# Mutations in a minibinder against the leucine-responsive regulatory protein

The starting design is a 74-residue minibinder modelled on the leucine-responsive regulatory protein from Alphaproteobacteria. Its first helix lies against a target helix, while its first strand pairs with a target strand.

Target sequence: MLDSTDTRLLSALQKDAHLTAHQLGEMLNLSPSQAGRRRQRLEAEGYITGYAARLDPLKLGLQVQGFIQVHLGTHGPEQSASFARMVDTRPEITSAWTMTGEADYLLHVYCDDLSALNRLLHQVILPHPAVARVHSQIVMDQLKRDAPLPT

Starting design: GESLYERAARLLQLVLRLNPDIRSVNIAHYRKDNSFYQKIYLNGSKEPDYVIEADYDKDKAYLYDAKGKVLAIL

Co-folded model of the target and the binder:
């Protein structure tokens, strides 16, 4: 169970994962050893699932960000599993969700350009036997990025 | 040469340039015969504002307006 010091530590680390035990201790009125033990416990208990660099997609040449809504025509366990396996093979697809509502899947994608997006849609997704309809939305402007989870 | 996917992408870019005040783009994708189609809905339109047809038999990509008039061929 999280106490208020734990939530403050998690809030700080979401903003700067470089923080040392000493810096966390100063921020939280803990010794470095106390801050280090709390961080390690929160990692061990799975509140902190890992650390990863955040990258700028445009500097990597990923000019197009989009969302793809996929409607399956046939909803058997094998068709769904086959579609999920296909999704797992595509590095362009960075997140995928099953959805309530109209679409069966929502895919978050990054592509080099619109041509690459078109190849993904028309060579990979649409030809899949389970897929009945596909809609895409192109991100025009991302107004908010990577905000910390509320703690 | 330039593939039909690249030519269709250039037509989509033309649509974006012709409509500089776009707030949203929704595209319905489908295949029919030996072609693929992109119906483009701008700013929440209920009917397509544009259609792109990439025809593998003719090796051409067409841009149509909402009335079906050909605006460009690549």
């Amino acid at each position: 169970m999280l106490d208020s010091t734990d939530t403050r530590l998690l809030s700080a680390l979401q903003k700067d994962a470089h923080l040392t035990a000493h810096q966390l201790g100063e921020m939280l009125n803990l010794s470095p050893s106390q801050a280090g033990r709390r961080r390690q416990r929160l990692e061990a208990e799975g509140y902190i699932t890992g650390y990863a660099a955040r990258l700028d997609p445009l500097k990597l040449g990923l000019q197009v960000q989009g969302f793809i809504q996929v409607h399956l025509g046939t909803h058997g366990p094998e068709q769904s599993a086959s579609f999920a396996r296909m999704v797992d093979t595509r590095p362009e697809i960075t997140s995928a969700w099953t959805m309530t509502g109209e679409a069966d899947y929502l895919l978050h994608v990054y592509c080099d350009d619109l041509s690459a997006l078109n190849r993904l849609l028309h060579q990979v997704i649409l030809p899949h036997p389970a897929v009945a309809r596909v809609h895409s939305q192109i991100v025009m402007d991302q107004l908010k990025r990577d905000a910390p989870l509320p703690t | 040469g330039e593939s039909l996917y690249e030519r269709a992408a250039r037509l989509l870019q033309l649509v974006l340039r012709l409509n500089p005040d776009i707030r949203s783009v929704n595209i319905a994708h489908y295949r029919k015969d030996n072609s693929f189609y992109q119906k483009i809905y701008l700013n929440g339109s209920k009917e397509p504002d544009y259609v792109i047809e990439a025809d593998y038999d003719k090796d051409k990509a067409y841009l149509y307006d909402a009335k079906g008039k050909v605006l460009a061929i690549l």

On the binder's helix, Tyr5, Glu6, Ala9 and Leu12 meet the target between Leu114 and Gln123. On its first strand, Ile27 and His29 make backbone hydrogen bonds with target Ser136 and Val134, and Arg31 rests against target Leu126. From the second strand, Phe36 and Gln38 reach target His122 and Asn118. Throughout, residues numbered above 100 belong to the target and the rest to the binder.

All structures and binding outcomes here are computed, and none has been measured. Each round is compared with the working design, the best variant up to that point.

## Round 1: H29Y

What does H29Y do to binding?

Result: It impairs predicted binding, so His29 stays. Tyrosine keeps the same packing partners on this strand and the hydrogen bond to target Ser136, but loses histidine's bond to target His122. Binder Gln38 bonds to His122 instead, and Tyr5 loses packing against Asn118. The larger ring may fit this polar spot less well.

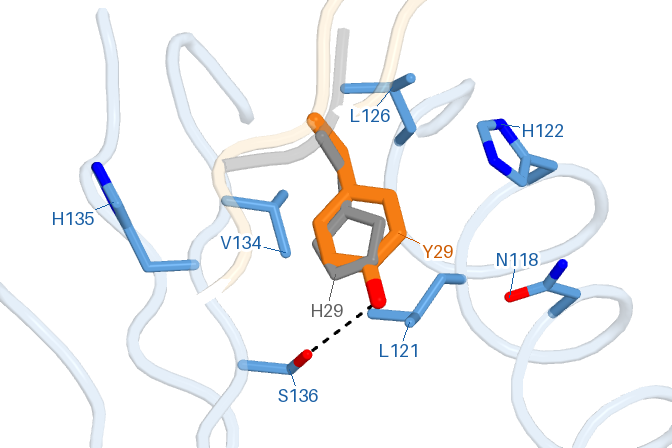
H29Y near target His122, Val134 and Ser136, with the old side chain in gray, the new one in orange and target residues in blue. These views use one predicted model apiece and draw its polar contacts as dashes; some don't hold up in repeat predictions, and the text doesn't count them.

## Round 2: A9S

Where does the A9S variant stand relative to the working design?

Result: About level in predicted binding, and Ala9 is kept. Serine sits against target Leu114 and Ser115 just as alanine does, suggesting that either small side chain fits where the helices meet.

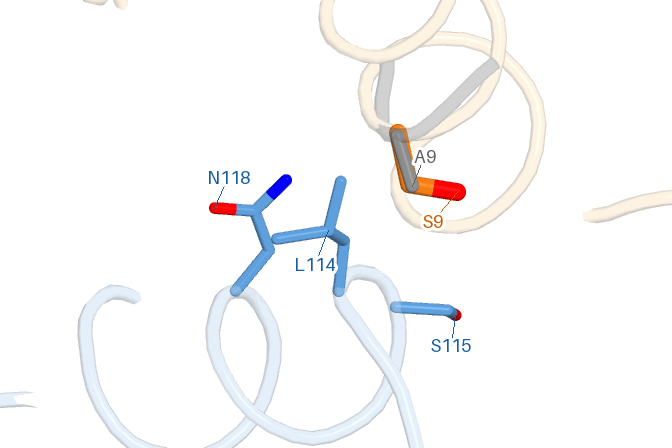
A9S beside target Leu114, Ser115 and Asn118.

## Round 3: H29N

Which direction does affinity move with H29N?

Result: Upward, in the prediction, and Asn29 enters the working design. Asparagine gives up much of histidine's packing and its hydrogen bond to target His122. It keeps the strand pairing and the Ser136 bond, and adds a side-chain hydrogen bond to the backbone of Val134. A short amide satisfying the target's strand edge may outweigh the lost packing in this setting.

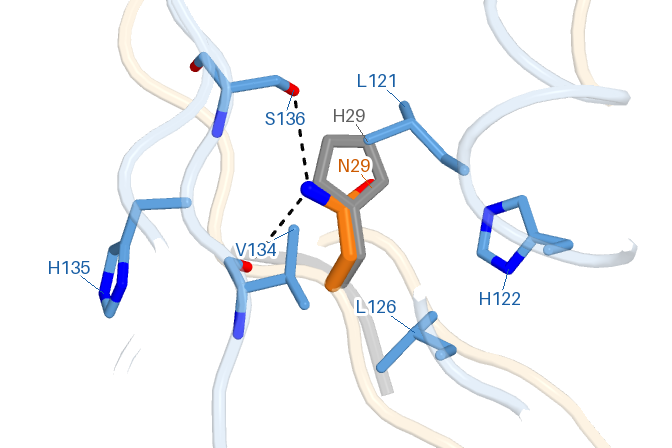
H29N with target His122, Val134 and Ser136.

## Round 4: I27L

How does I27L affect binding?

Result: It greatly impairs predicted binding, and Ile27 remains. The backbone bond to target Ser136 survives, but neighbouring contacts shift: binder Ala28 and Asn29 lose packing against His135 and Val134, while Asn26 gains a hydrogen bond to Gln137. Position 27's own contacts do not explain so large a loss. Possibly the beta-branched isoleucine holds the strand in shape better.

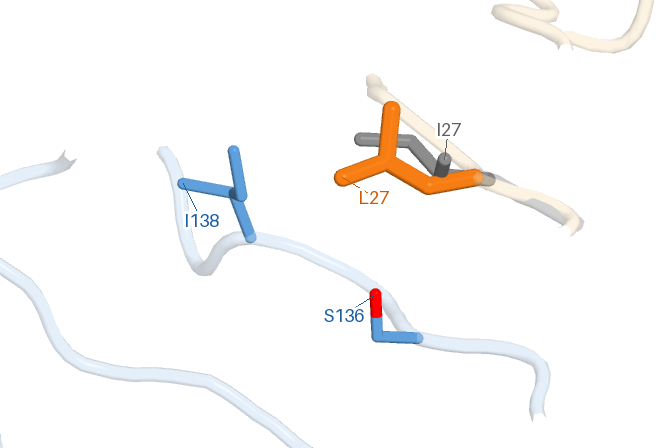
I27L next to target Ser136 and Ile138.

## Round 5: A8S

Where does A8S place the binder against the working design?

Result: Roughly level in computed binding, so Ala8 stays. Alanine only grazes target Asn118 from the helix, whereas serine hydrogen-bonds to it. The backbone hydrogen bond between binder Tyr5 and Asn118 disappears, so one bond may simply replace another.

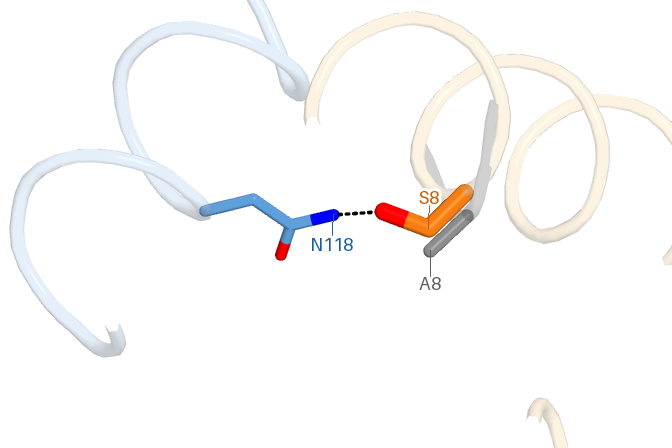
A8S facing target Asn118.

## Round 6: Y5H/N29M

Which way does affinity go with Y5H/N29M?

Result: Sharply downward, as modelled, and neither mutation is kept. On the helix, His5 retains the backbone bond with target Asn118 and the contact with Arg119, adds packing against Asn118 and His122, and hydrogen-bonds to Gln123 where tyrosine packed. On the strand, Met29 reaches target Leu121 and Leu126 but loses asparagine's side-chain bonds to Val134 and Ser136. Those lost bonds are a plausible cause, though the two mutations cannot be judged separately.

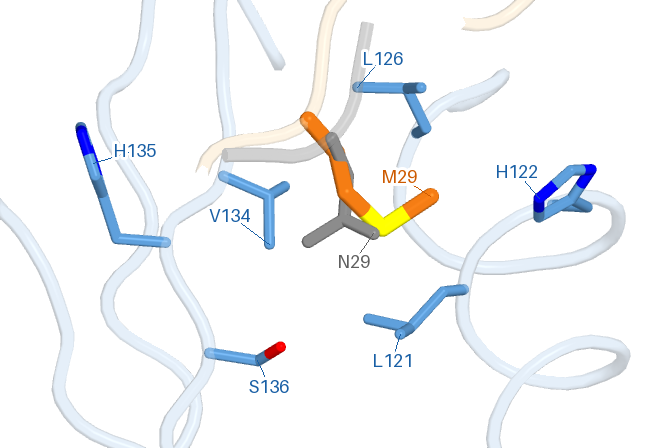
N29M among target Leu121, Leu126, Val134 and Ser136.

## Round 7: R31H

What effect does R31H have on binding?

Result: It enhances predicted binding, and His31 is carried forward. Arginine at this first-strand position packs only against target Leu126. Histidine keeps that contact, adds Pro127 and His122, and hydrogen-bonds to both the backbone and side chain of His122. A compact polar ring seems to suit the corner where the target's helix gives way to a loop.

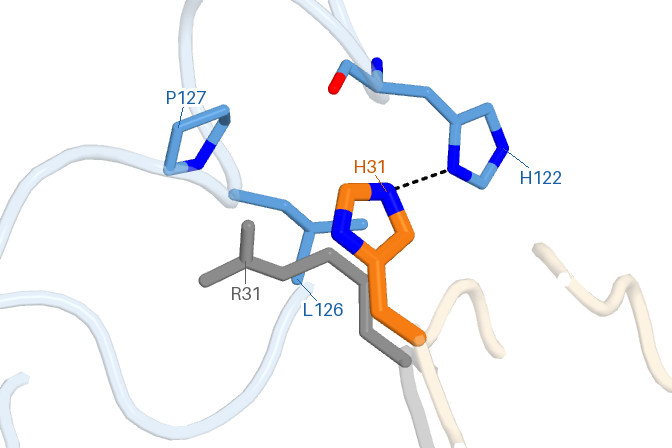
R31H with target His122, Leu126 and Pro127.

## Round 8: F36S

How does the F36S variant rank against the working design?

Result: Far behind in predicted binding, so Phe36 stays. Serine still touches target His122 from the second strand, but offers much less surface. Binder Asn29 rearranges, trading its side-chain bond to the Val134 backbone for one to His122, and Tyr5 loses packing against Asn118. The phenyl ring probably supports the surrounding interface as well as covering His122.

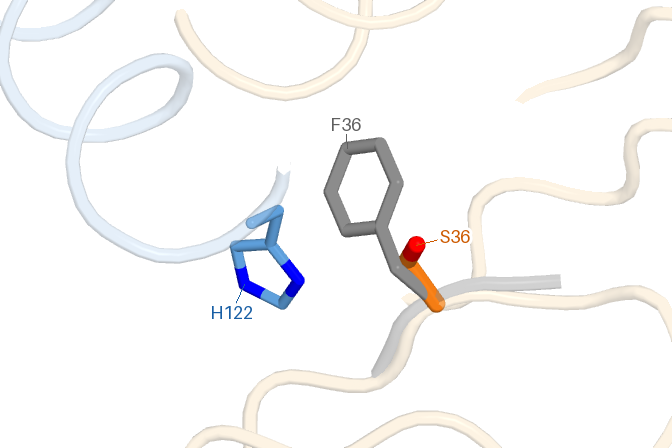
F36S beside target His122.

## Round 9: N29Q

In which direction does N29Q shift affinity?

Result: Downward, by prediction, and Asn29 remains. Glutamine keeps the strand pairing, the packing against target Leu121 and His122, and the Ser136 bond. Its side chain, however, bonds to the backbone of Ser136 instead of that of Val134. The extra methylene may carry the amide past its better position.

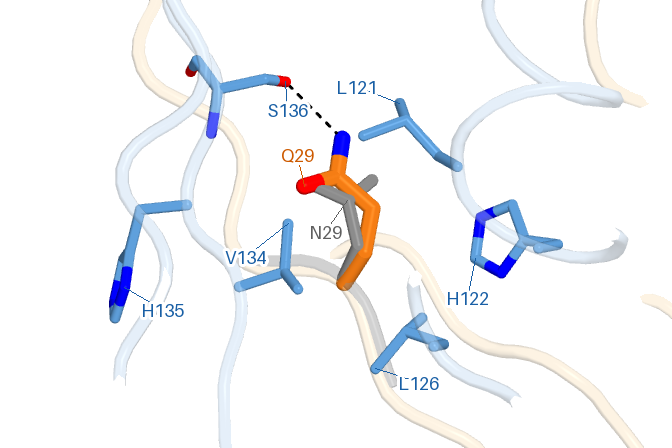
N29Q near target Leu121, His122, Val134 and Ser136.

## Round 10: A28Y

What does A28Y do to binding?

Result: It leaves predicted binding essentially unchanged, and Ala28 is kept. Alanine lightly brushes target Val134 and His135, while tyrosine lies against Arg133 and His135. The added contact along the paired strands brings no evident benefit, and the contacts alone do not say why.

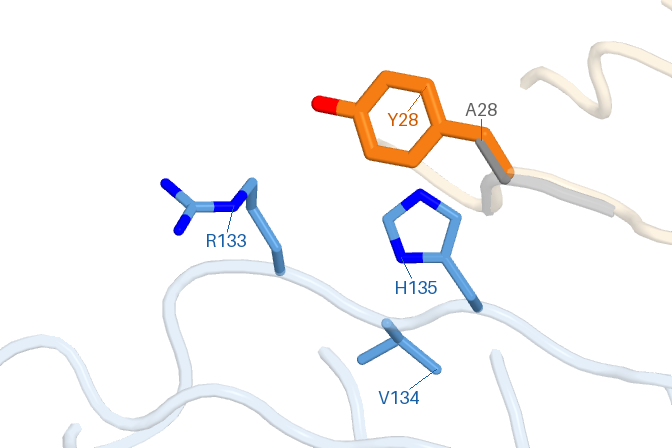
A28Y alongside target Arg133, Val134 and His135.

## Round 11: Q13S

Where does the Q13S variant stand beside the working design?

Result: About level in modelled binding, so Gln13 stays. Glutamine reaches from the helix to target Leu114, which the shorter serine scarcely meets. This particular contact appears to contribute little.

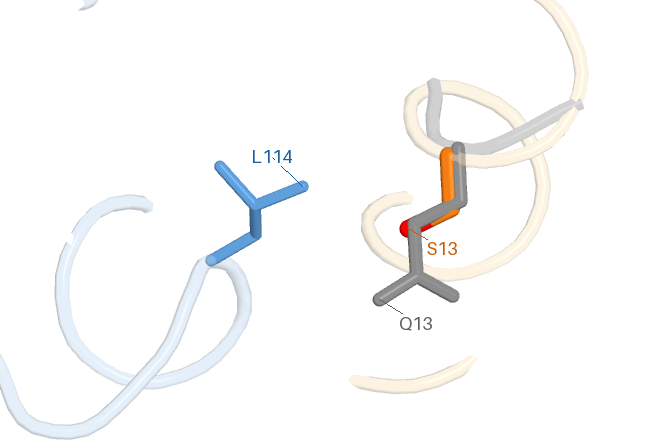
Q13S near target Leu114.

## Round 12: A8W

Which way does A8W move affinity?

Result: Downward, as computed, and Ala8 is retained. Where alanine hardly reaches target Asn118, tryptophan presses against both Asn118 and His122. Meanwhile binder Tyr5 loses its backbone bond with Asn118, and Asn26 and Asn29 lose packing against Gln137 and His122. Serine also cost the Tyr5 bond and was tolerated, so crowding by the bulky ring is a likelier explanation than that bond alone.

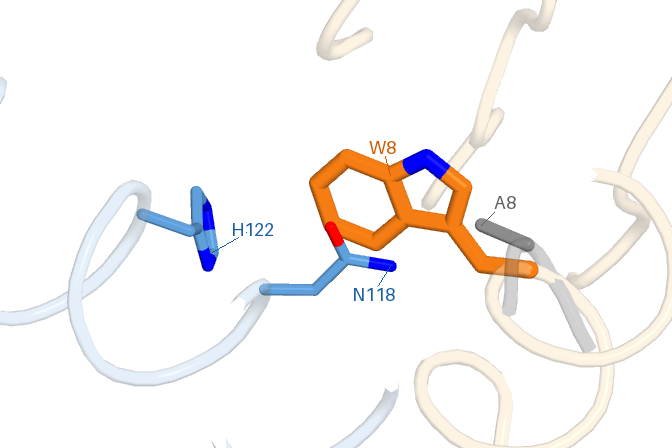
A8W with target Asn118 and His122.

## Round 13: I22Y/N29K

How does I22Y/N29K affect binding?

Result: It severely impairs predicted binding, and both mutations are dropped. Beforehand, Ile22 in a binder loop just grazes target Met140, and Asn29 hydrogen-bonds to Val134 and Ser136. The variant cannot be placed reliably on the target, so its contacts are unknown. A long, charged lysine may suit the strand edge poorly, but Tyr22 could also be responsible.

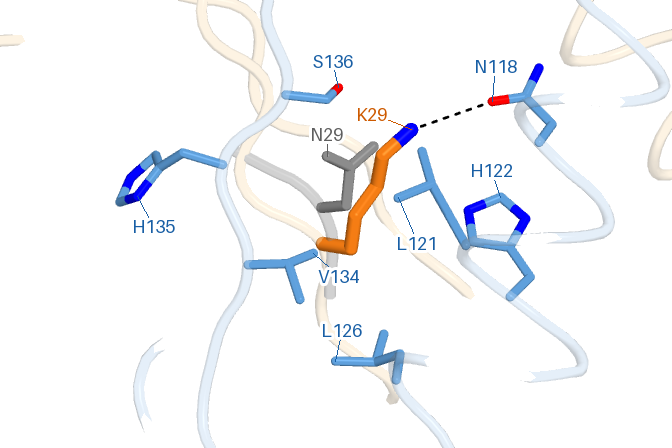
N29K with target Leu121, His122, Val134 and Ser136.

## Round 14: E6Y/L12R

Where does E6Y/L12R fall relative to the working design?

Result: Far behind in predicted binding, and neither mutation is carried forward. In the working design, helix residues Glu6 and Leu12 rest against target Ser115 and Leu114, respectively. The variant's modelled arrangement is too uncertain to give new contacts. Putting a charge against hydrophobic Leu114 could be costly, although the effect of Tyr6 cannot be separated from it.

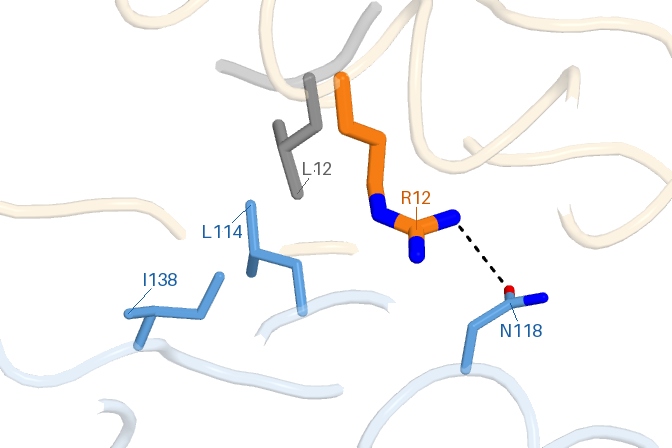
L12R with target Leu114, Asn118 and Ile138.

## Round 15: L16F/N29H

Which direction does affinity take with L16F/N29H?

Result: Upward, in the prediction, and both mutations join the working design. On the helix, Leu16 has no consistent target contact, while Phe16 lightly touches Leu114 and Ile138. His29 gives up asparagine's side-chain bond to the Val134 backbone, but bonds to His122 and extends its packing across Val134, His135 and Ser136. Binder Val25 also gains contact with Met140, and Gln38 a hydrogen bond to His122.

Histidine ranked below asparagine in round 3, when the binder had Leu16 and Arg31. Phenylalanine may supply the gain, or the preference at position 29 may depend on its surroundings. This pair cannot distinguish the two.

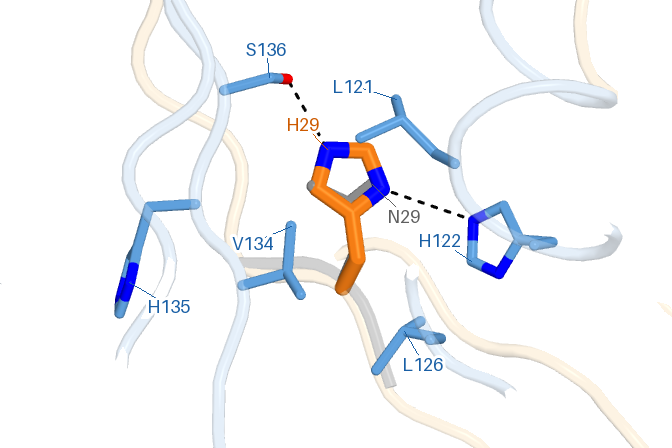
N29H among target His122, Val134, His135 and Ser136.

## Round 16: V25I

What does V25I do to binding?

Result: It leaves predicted binding about the same, so Val25 stays. Valine on the first strand contacts target Met140, whereas isoleucine contacts Ile138. One hydrophobic contact seems to substitute for the other.

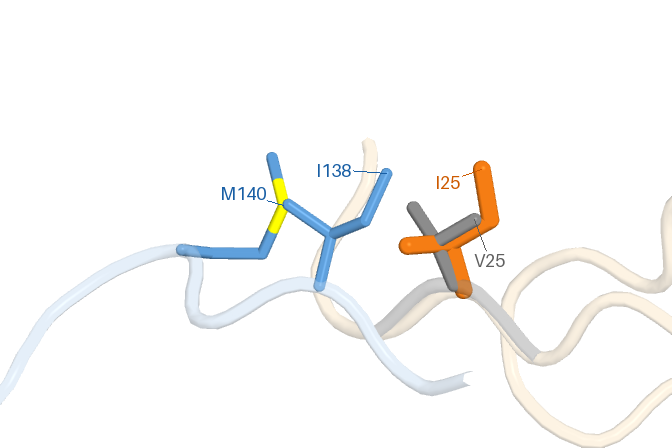
V25I near target Ile138 and Met140.

## The final design: L16F/R31H

The best design overall is the one from round 15, which ranks far above the start in predicted binding and has a confidently modelled interface. With histidine back at position 29, it differs from the start only by L16F/R31H.

Final design: GESLYERAARLLQLVFRLNPDIRSVNIAHYHKDNSFYQKIYLNGSKEPDYVIEADYDKDKAYLYDAKGKVLAIL

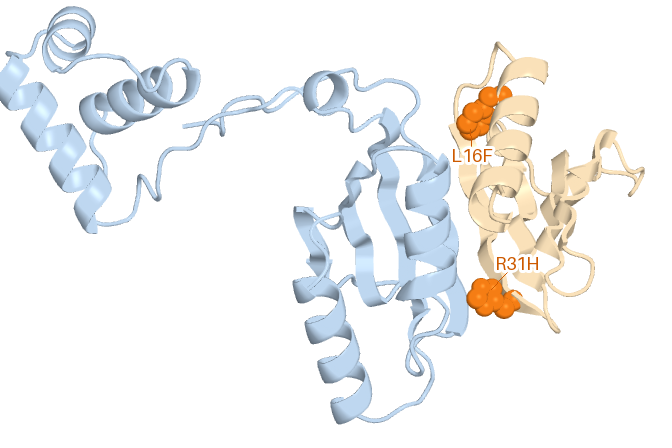
The whole final complex, with the target in pale blue, the binder in pale orange and the side chains changed by L16F/R31H as orange spheres.

## What this target wants from a binder

The predictions favor a binder that pairs its strand with target Val134 and Ser136 and surrounds target His122. They prefer isoleucine to leucine at binder position 27, the polar ring of histidine to arginine at 31, and aromatic phenylalanine to serine at 36. Position 29 does best with a compact hydrogen-bonding side chain: asparagine, or histidine in the company of Phe16 and His31.

Along the helix, the favored design keeps Tyr5 against target Asn118 through Gln123, small residues at 8 and 9, and hydrophobic Leu12 against target Leu114, although Tyr5 and Leu12 are never tested alone. Positions 13, 25 and 28 tolerate the substitutions tried without benefiting.

The predictions argue against tryptophan at 8 and tyrosine or glutamine at 29. Methionine or lysine at 29 and arginine at 12 are also suspect, on the weaker evidence of paired mutations. Extra contact alone does not reliably raise predicted affinity, especially when it comes at the expense of existing hydrogen bonds.